# Reshaping a minibinder against the OTU domain of otu1

The target was the OTU domain of otu1, a putative ubiquitin thioesterase from *Schizosaccharomyces pombe*. The site was a largely nonpolar surface of strands and loops, interspersed with charged residues.

Target sequence: IALRVMPDDNSCLFRALSKPLGFSPYELREIVANQVLSNPDIYSTAILGKPSIEYASWIRKETSWGGYIELSILSSHFGVEICSVDVKTGRVDSYNPQPATGQRTYIVYSGIHYDLAALA

Starting minibinder, 64 residues long: PLERTYRVPAESVPDDFRRTINVLIDIDDRLVRLEITASPEIVNGKKVLEYTVRAYLLSSASSR

Folding the sequences together gives this model.
């Protein structure tokens, strides 16, 4: 009940967030890409590691792994707090800790995989 | 199930390494304790750390 196991693939972050955010992994990748393109001053090459237009194309690919940048964008866009629990350290990292909606979701991170922590 | 195991490559971990961590989180106004236990294992001839996460729904009478 407390852990929802996601398939081990490159979209696991987006699958874990699909239910709590209400969008498919494809749609979540599109939201990230559009936010990066609409805010190039925030999502600069220094932040992204590549130009924003290249990053947007990259994250739209099913083979591209999501990480902290995607968690930051999605938590801000939807006005929810996303908490990542690192199984290796027990550390909880919070994205958007004062969420506009007051909503919080927990995901569990292994270093290579994300699962959703939810009650049935 | 309430339990999930993760395997992470761990070439330099002692064979007797054991660690347990408890993390408190709140889901839908319910307090949940995640118990994370790490131990070394051999999987397909390779040494890994297995992290087992167990989730416990806590009541107001439970502590720790």

The starting binder met this surface mainly through four strands. Its Tyr6, Ile36, Tyr51 and Val53 gathered around target Val87, while its second strand ran from target Thr89 past Tyr106 to Leu119. Each step made one or more swaps in the baseline, the best design up to that point, and was judged against it. All structures and changes in binding described here were computed, not measured.

## Step 1: V8I+I21R+I25L+L57E

In the prediction, V8I+I21R+I25L+L57E appeared neutral, so the baseline stood. Binder Arg21 added hydrogen bonds to the target backbone at Lys88 and Thr89. Binder Ile8 shifted from target Lys88 to Ile112, Leu25 stayed against target Tyr106, and Glu57 found no steady partner. Elsewhere, binder Arg4 lost its salt bridges to target Asp8 and Asp115, so gains and losses may have cancelled.

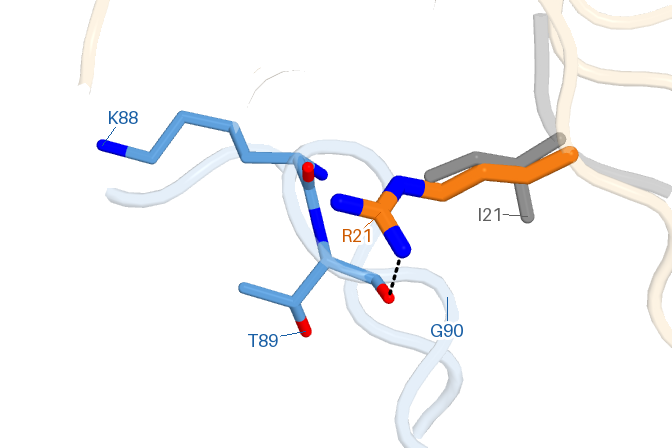
I21R beside target Lys88, Thr89 and Gly90, with the old side chain gray, the new one orange and target residues blue. Dashes in these pictures mark polar contacts in a single prediction; the text goes by what most predictions agree on, which may be fewer bonds.

## Step 2: L2N

The L2N mutant showed slightly enhanced predicted binding and became the baseline. In the binder's N-terminal loop, Leu2 had touched target Ile1; Asn2 kept that contact and also reached target Ala2. A compact polar side chain may have suited this meeting of two chain ends.

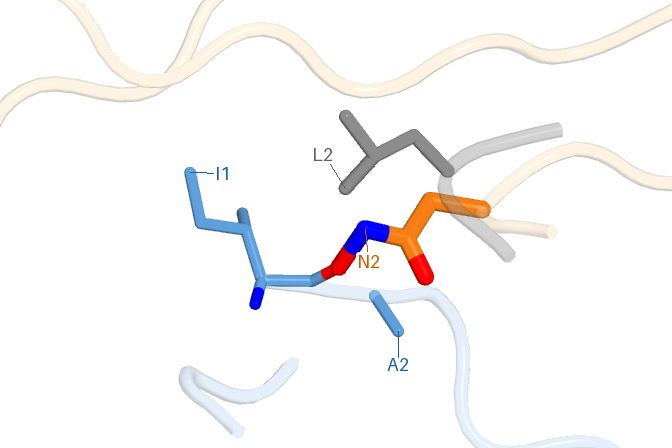
L2N beside target Ile1 and Ala2.

## Step 3: I25L+I27M

With I25L+I27M, the modelled complex weakened sharply, and the pair was dropped. On the binder's second strand, Ile25 had rested against target Tyr106, and Ile27 against target Ala117, Ala118 and Leu119. Both replacements were hydrophobic, yet the binder could no longer be placed reliably. This step alone could not separate their effects.

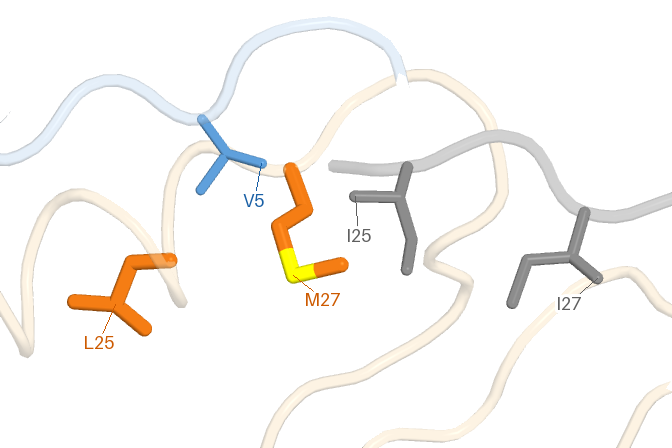
I25L+I27M with target Val5, the old binder overlaid on the new pose.

## Step 4: I25L+I27M+R30I+V32G

By the calculation, I25L+I27M+R30I+V32G appeared to compromise binding severely, and the baseline held. The previous pair was joined by swaps on the binder's third strand, where Arg30 had leaned on target Leu119 and Val32 had only grazed it. Glycine tends to destabilize strands, but the pose was too uncertain to show what any swap did.

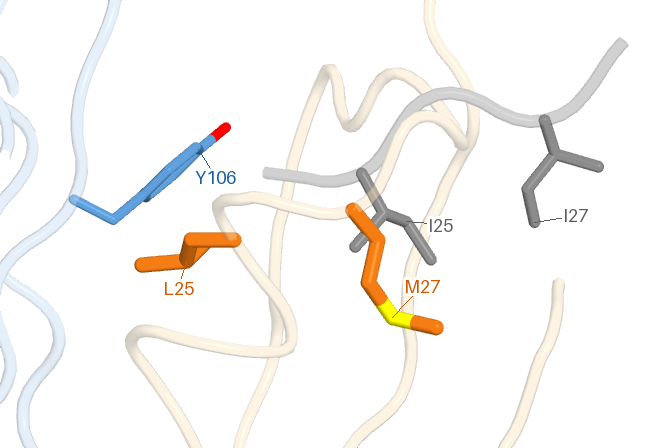
I25L+I27M with target Tyr106, the old binder overlaid on the new pose.

## Step 5: I27M+V32G+K46R+L57E

The I27M+V32G+K46R+L57E mutant had greatly diminished predicted binding and was discarded. No dependable pose emerged. On the binder's fourth strand, Lys46 had lacked a steady partner and Leu57 had merely brushed target Ile1 and Leu119. Suspicion fell on I27M, the only swap shared with both preceding steps.

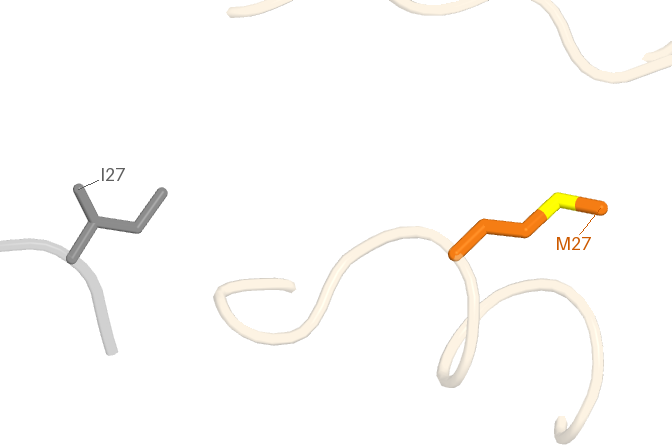
I27M, with the old binder superimposed on the new pose.

## Step 6: N2Y

Owing to N2Y, the complex was predicted to weaken, so the binder kept Asn2. Where asparagine had touched target Ile1 and Ala2, tyrosine lay against Ala2 and Leu3 and hydrogen-bonded to the Leu3 backbone. These plausible-looking contacts did not explain the decline.

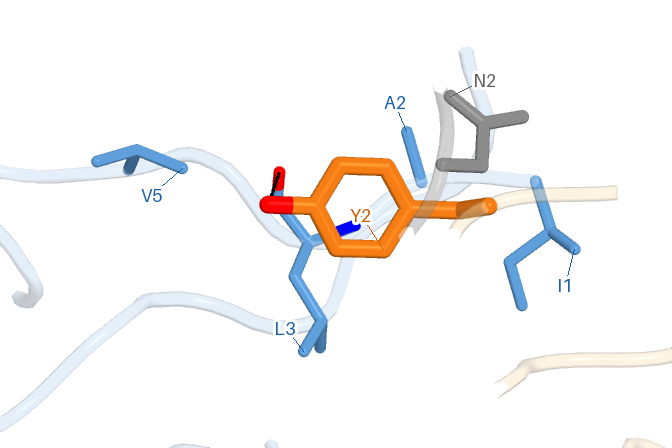
N2Y among target Ile1, Ala2, Leu3 and Val5.

## Step 7: I27M

In the model, I27M alone appeared to damage binding badly and was rejected. Binder Ile27 had fitted against target Ala117, Ala118 and Leu119, whereas methionine left no trustworthy placement. This swap could therefore have accounted for steps 3 to 5. Isoleucine branches at its beta carbon and favors strands; the longer, more flexible methionine perhaps held this edge of the interface less firmly.

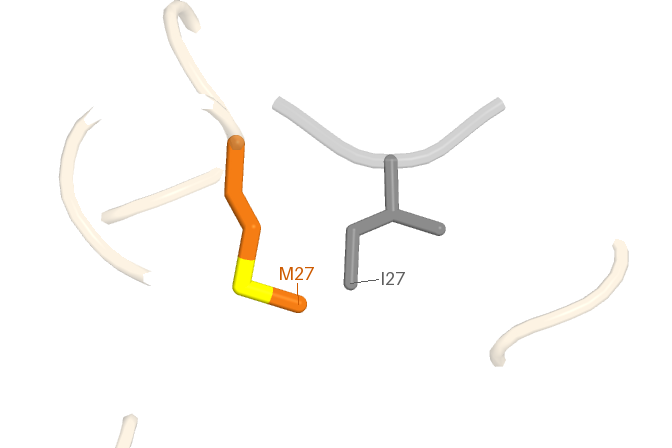
I27M on the second strand, the old binder overlaid on the new pose.

## Step 8: I21R+I25L

The I21R+I25L mutant showed slightly enhanced computed binding and became the baseline. Binder Arg21 preserved isoleucine's contact with target Thr89 and added a hydrogen bond to its backbone, while binder Leu25 remained on target Tyr106. Arginine plausibly suited the target loop by combining a nonpolar stem with a hydrogen-bonding tip, although neither swap was tested alone. Elsewhere, binder Asp26 gained a backbone hydrogen bond with target Arg104, but binder Arg19 and Leu34 lost target Lys88 and Val85, respectively.

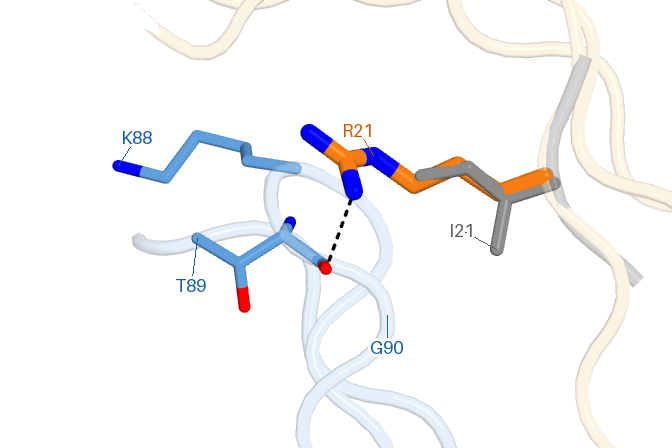
I21R beside target Lys88, Thr89 and Gly90.

## Step 9: V8I+I27M+S60P+R64Q

With V8I+I27M+S60P+R64Q, the predicted complex became far weaker, and none of the swaps was kept. Binder Val8 had been touching target Ser110, and Ile27 target Tyr106, Ala117 and Leu119; binder Ser60 and Arg64 had no lasting contacts. The new pose was too doubtful to interpret, though I27M was again the likeliest cause.

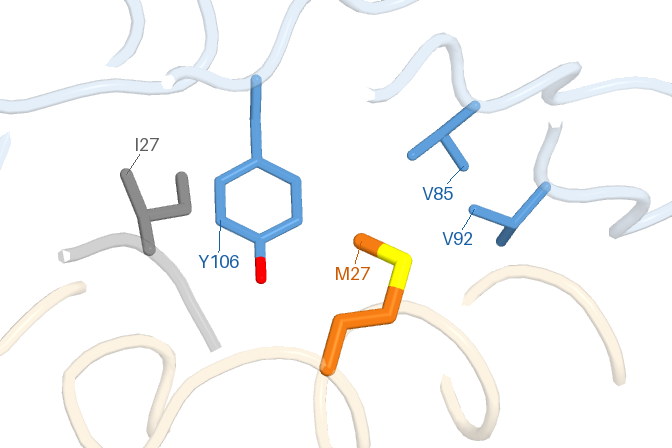
I27M with target Val85, Val92 and Tyr106, the old binder overlaid on the new pose.

## Step 10: L25M

According to the calculation, L25M appeared to impair binding, so the binder retained Leu25. Methionine kept leucine's contact with target Tyr106 and extended to Ala117, so lost packing was not an evident cause. The branched isoleucine and leucine may have cost less to immobilize against the aromatic ring.

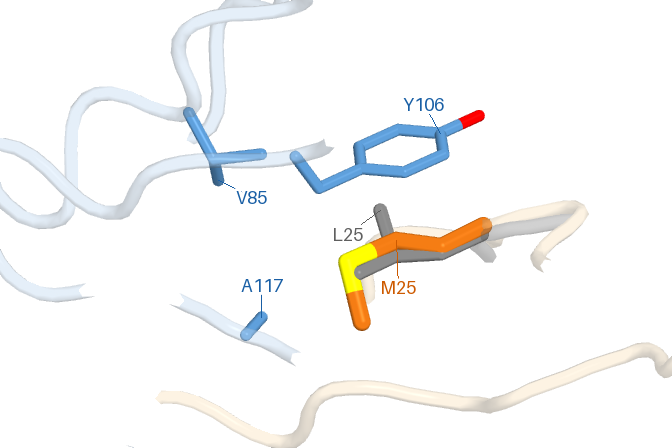
L25M beside target Val85, Tyr106 and Ala117.

## Step 11: I27M

The I27M mutant, now made with Arg21 and Leu25 in the binder, again showed greatly diminished predicted binding and was set aside. Isoleucine's fit against target Tyr106, Ala117 and Leu119 gave way to an unreliable pose. The swaps along the same strand had not made methionine acceptable.

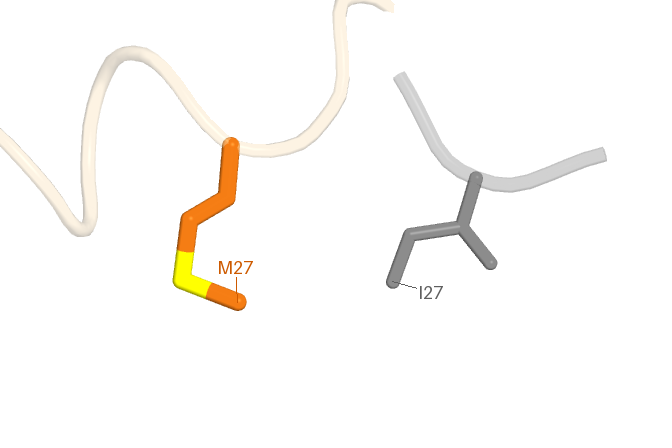
I27M, with the old binder superimposed on the new pose.

## Step 12: I27M+L57E

With I27M+L57E, the modelled complex stayed about as strong as before, and the baseline was unchanged. Binder Met27 retained target Tyr106, Ala117 and Leu119 and added Ala118. Binder Glu57 met target Ile1, where leucine had made no steady contact.

Comparison with step 11 isolated L57E as the compensating swap, perhaps because it steadied the target's N-terminal end. The rescue depended on context, since both swaps had also been present in step 5.

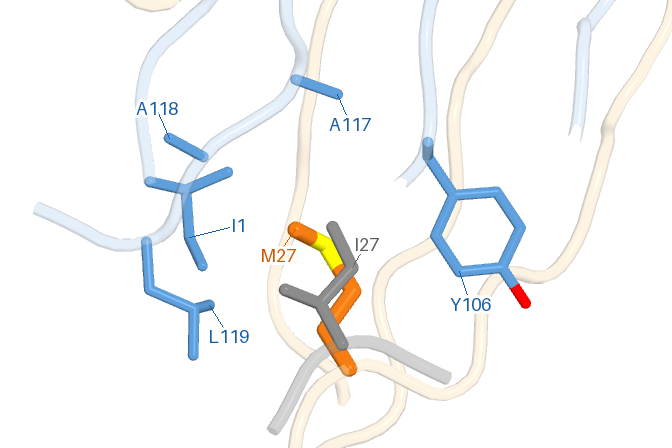
I27M among target Ile1, Tyr106, Ala117, Ala118 and Leu119.

## Step 13: P1Q+D26R+R30I+V32A

In the prediction, P1Q+D26R+R30I+V32A appeared to boost binding, and all four swaps entered the baseline. Binder Pro1 had had no steady partner, but Gln1 formed a backbone-to-backbone hydrogen bond with target Leu3. On the third strand, binder Ile30 and Ala32 maintained contact with target Leu119 and Ile1, respectively.

Binder Arg26 kept the backbone hydrogen bonds to target Arg104 and Tyr106, but replaced a salt bridge to Arg104 with a close approach of like charges. The new terminal bond or a more hydrophobic neighbor for target Leu119 may have outweighed that cost, but no single swap could be credited.

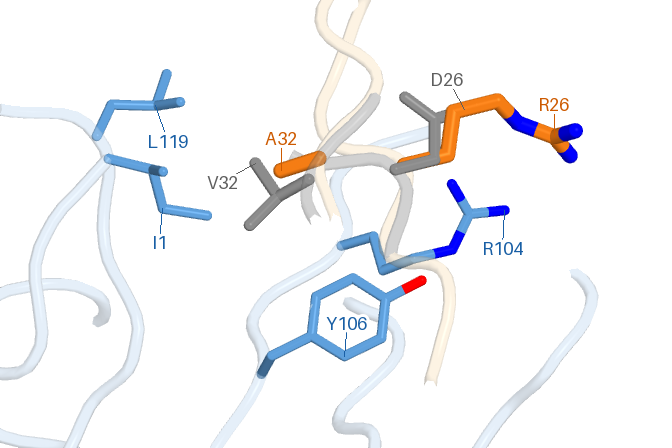
D26R+V32A with target Ile1, Arg104, Tyr106 and Leu119.

## Step 14: V8I+R26P+E50R+S60P

For the V8I+R26P+E50R+S60P mutant, predicted binding was probably diminished, and the baseline stood. Binder Pro26 removed the like charge near target Arg104 while the backbone hydrogen bonds persisted. Binder Ile8 moved from target Lys88 to Ile112, and Tyr6 lost its packing against target Asp115. Binder positions 50 and 60 still lacked steady contacts. Putting prolines into strands may have strained the sheet.

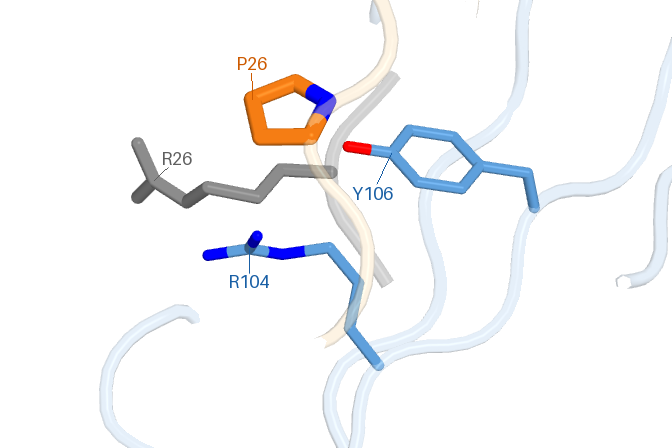
R26P beside target Arg104 and Tyr106.

## Step 15: V8I+S12D

After V8I+S12D, the complex kept roughly its computed strength, and the pair was not adopted. Like valine, binder Ile8 touched target Lys88, and it also reached Ser110. Binder position 12, in a loop, had no steady partner before or after. The extra contact brought no evident benefit.

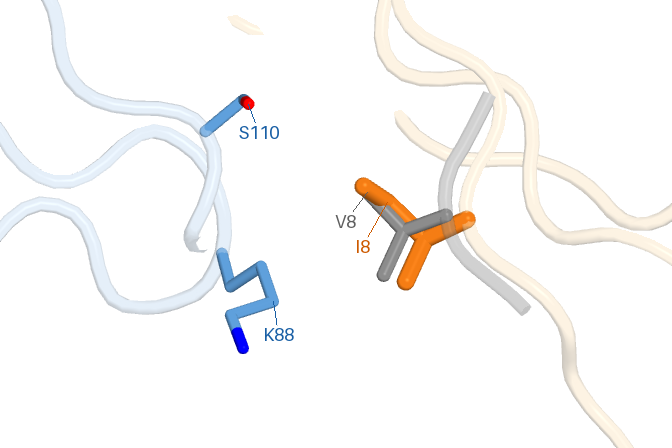
V8I beside target Lys88 and Ser110.

## Step 16: N2L+R21S

By the calculation, N2L+R21S appeared to compromise binding severely and was rejected. Binder position 2 only skimmed the target with either residue. Binder Ser21, however, lost arginine's packing and hydrogen bond at target Thr89, scarcely reaching Thr89 and Gly90. Since isoleucine had also served there, serine may simply have been too short. N2L also reversed an earlier slight gain, so the blame could not be apportioned.

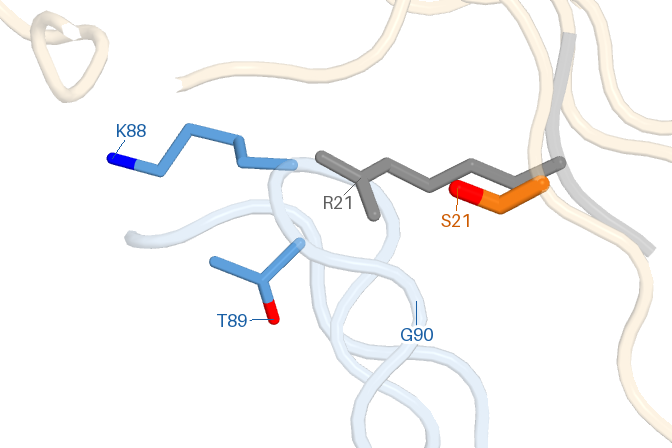
R21S beside target Lys88, Thr89 and Gly90.

## Step 17: R4Q+Y56M

The R4Q+Y56M mutant showed diminished predicted binding and was not carried forward. On the binder's first strand, Gln4 still touched target Val5 but lacked arginine's salt bridge to target Asp115. Binder position 56, on the fourth strand, only brushed target Ile1 in either form, and Gln1 lost its bond to target Leu3. The missing charge was a plausible cause, though not an isolated one.

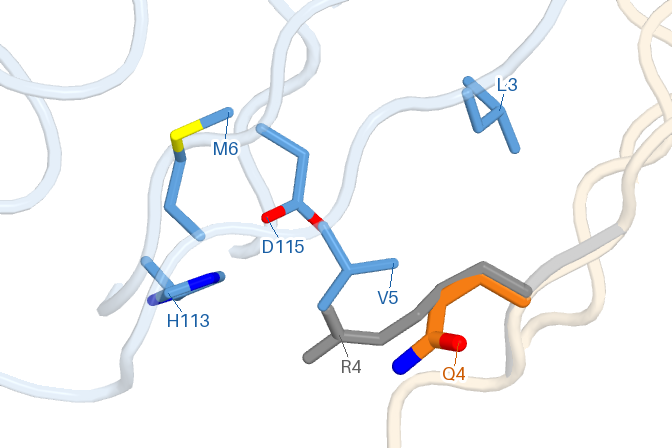
R4Q among target Leu3, Val5, Met6, His113 and Asp115.

## Step 18: I27M

Owing to I27M, the modelled complex weakened, and the binder kept Ile27. Methionine stayed on target Tyr106 but exchanged Leu119 for Ala118, while binder Gln1 lost its hydrogen bond to target Leu3. The penalty was milder than in steps 7 and 11, suggesting that the swaps from step 13 cushioned it.

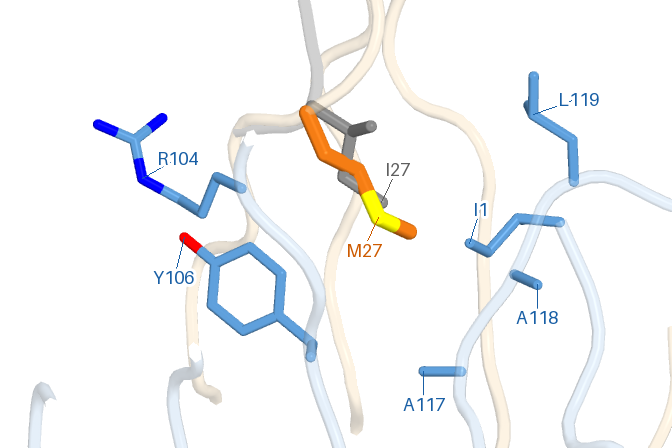
I27M among target Ile1, Arg104, Tyr106, Ala117, Ala118 and Leu119.

## The resulting design: P1Q+L2N+I21R+I25L+D26R+R30I+V32A

The best design was the baseline set in step 13. It was predicted to bind far better than the start, with moderate confidence in its modelled interface.

Final sequence: QNERTYRVPAESVPDDFRRTRNVLLRIDDILARLEITASPEIVNGKKVLEYTVRAYLLSSASSR

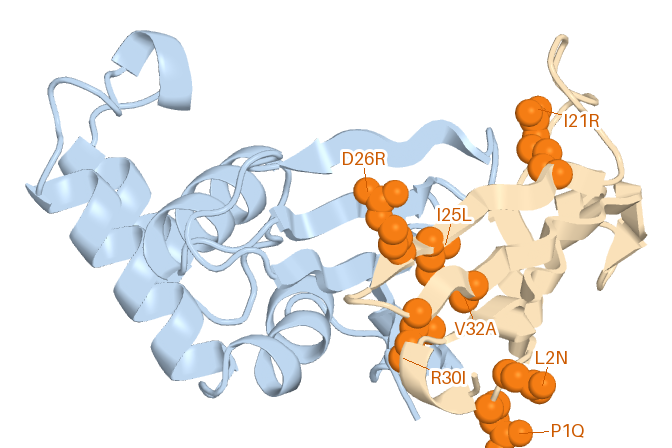
The whole final complex, with the target pale blue, the binder pale orange and side chains that differ from the start as orange spheres.

## What this target wanted from a binder

The predictions favored a hydrophobic sheet face. Binder Tyr6, Ile36, Tyr51 and Val53 surrounded target Val87, and binder Val23 and Leu34 covered target Val85, although none of these was varied. Among the tested positions, branched aliphatic side chains were preferred at binder 25, against target Tyr106, and especially at 27, where isoleucine spanned target Tyr106 and Leu119.

Around that core, the favored binder had a positive charge at position 4 for target Asp115, a side chain at 21 large enough to reach target Thr89, and asparagine at 2. Its Gln1, Arg26, Ile30 and Ala32 were supported only as a group.

The predictions argued against methionine at binder 25 or 27 and tyrosine at 2. Less directly, because other swaps accompanied them, they disfavored serine at 21, loss of the charge at 4 and, tentatively, prolines within the strands.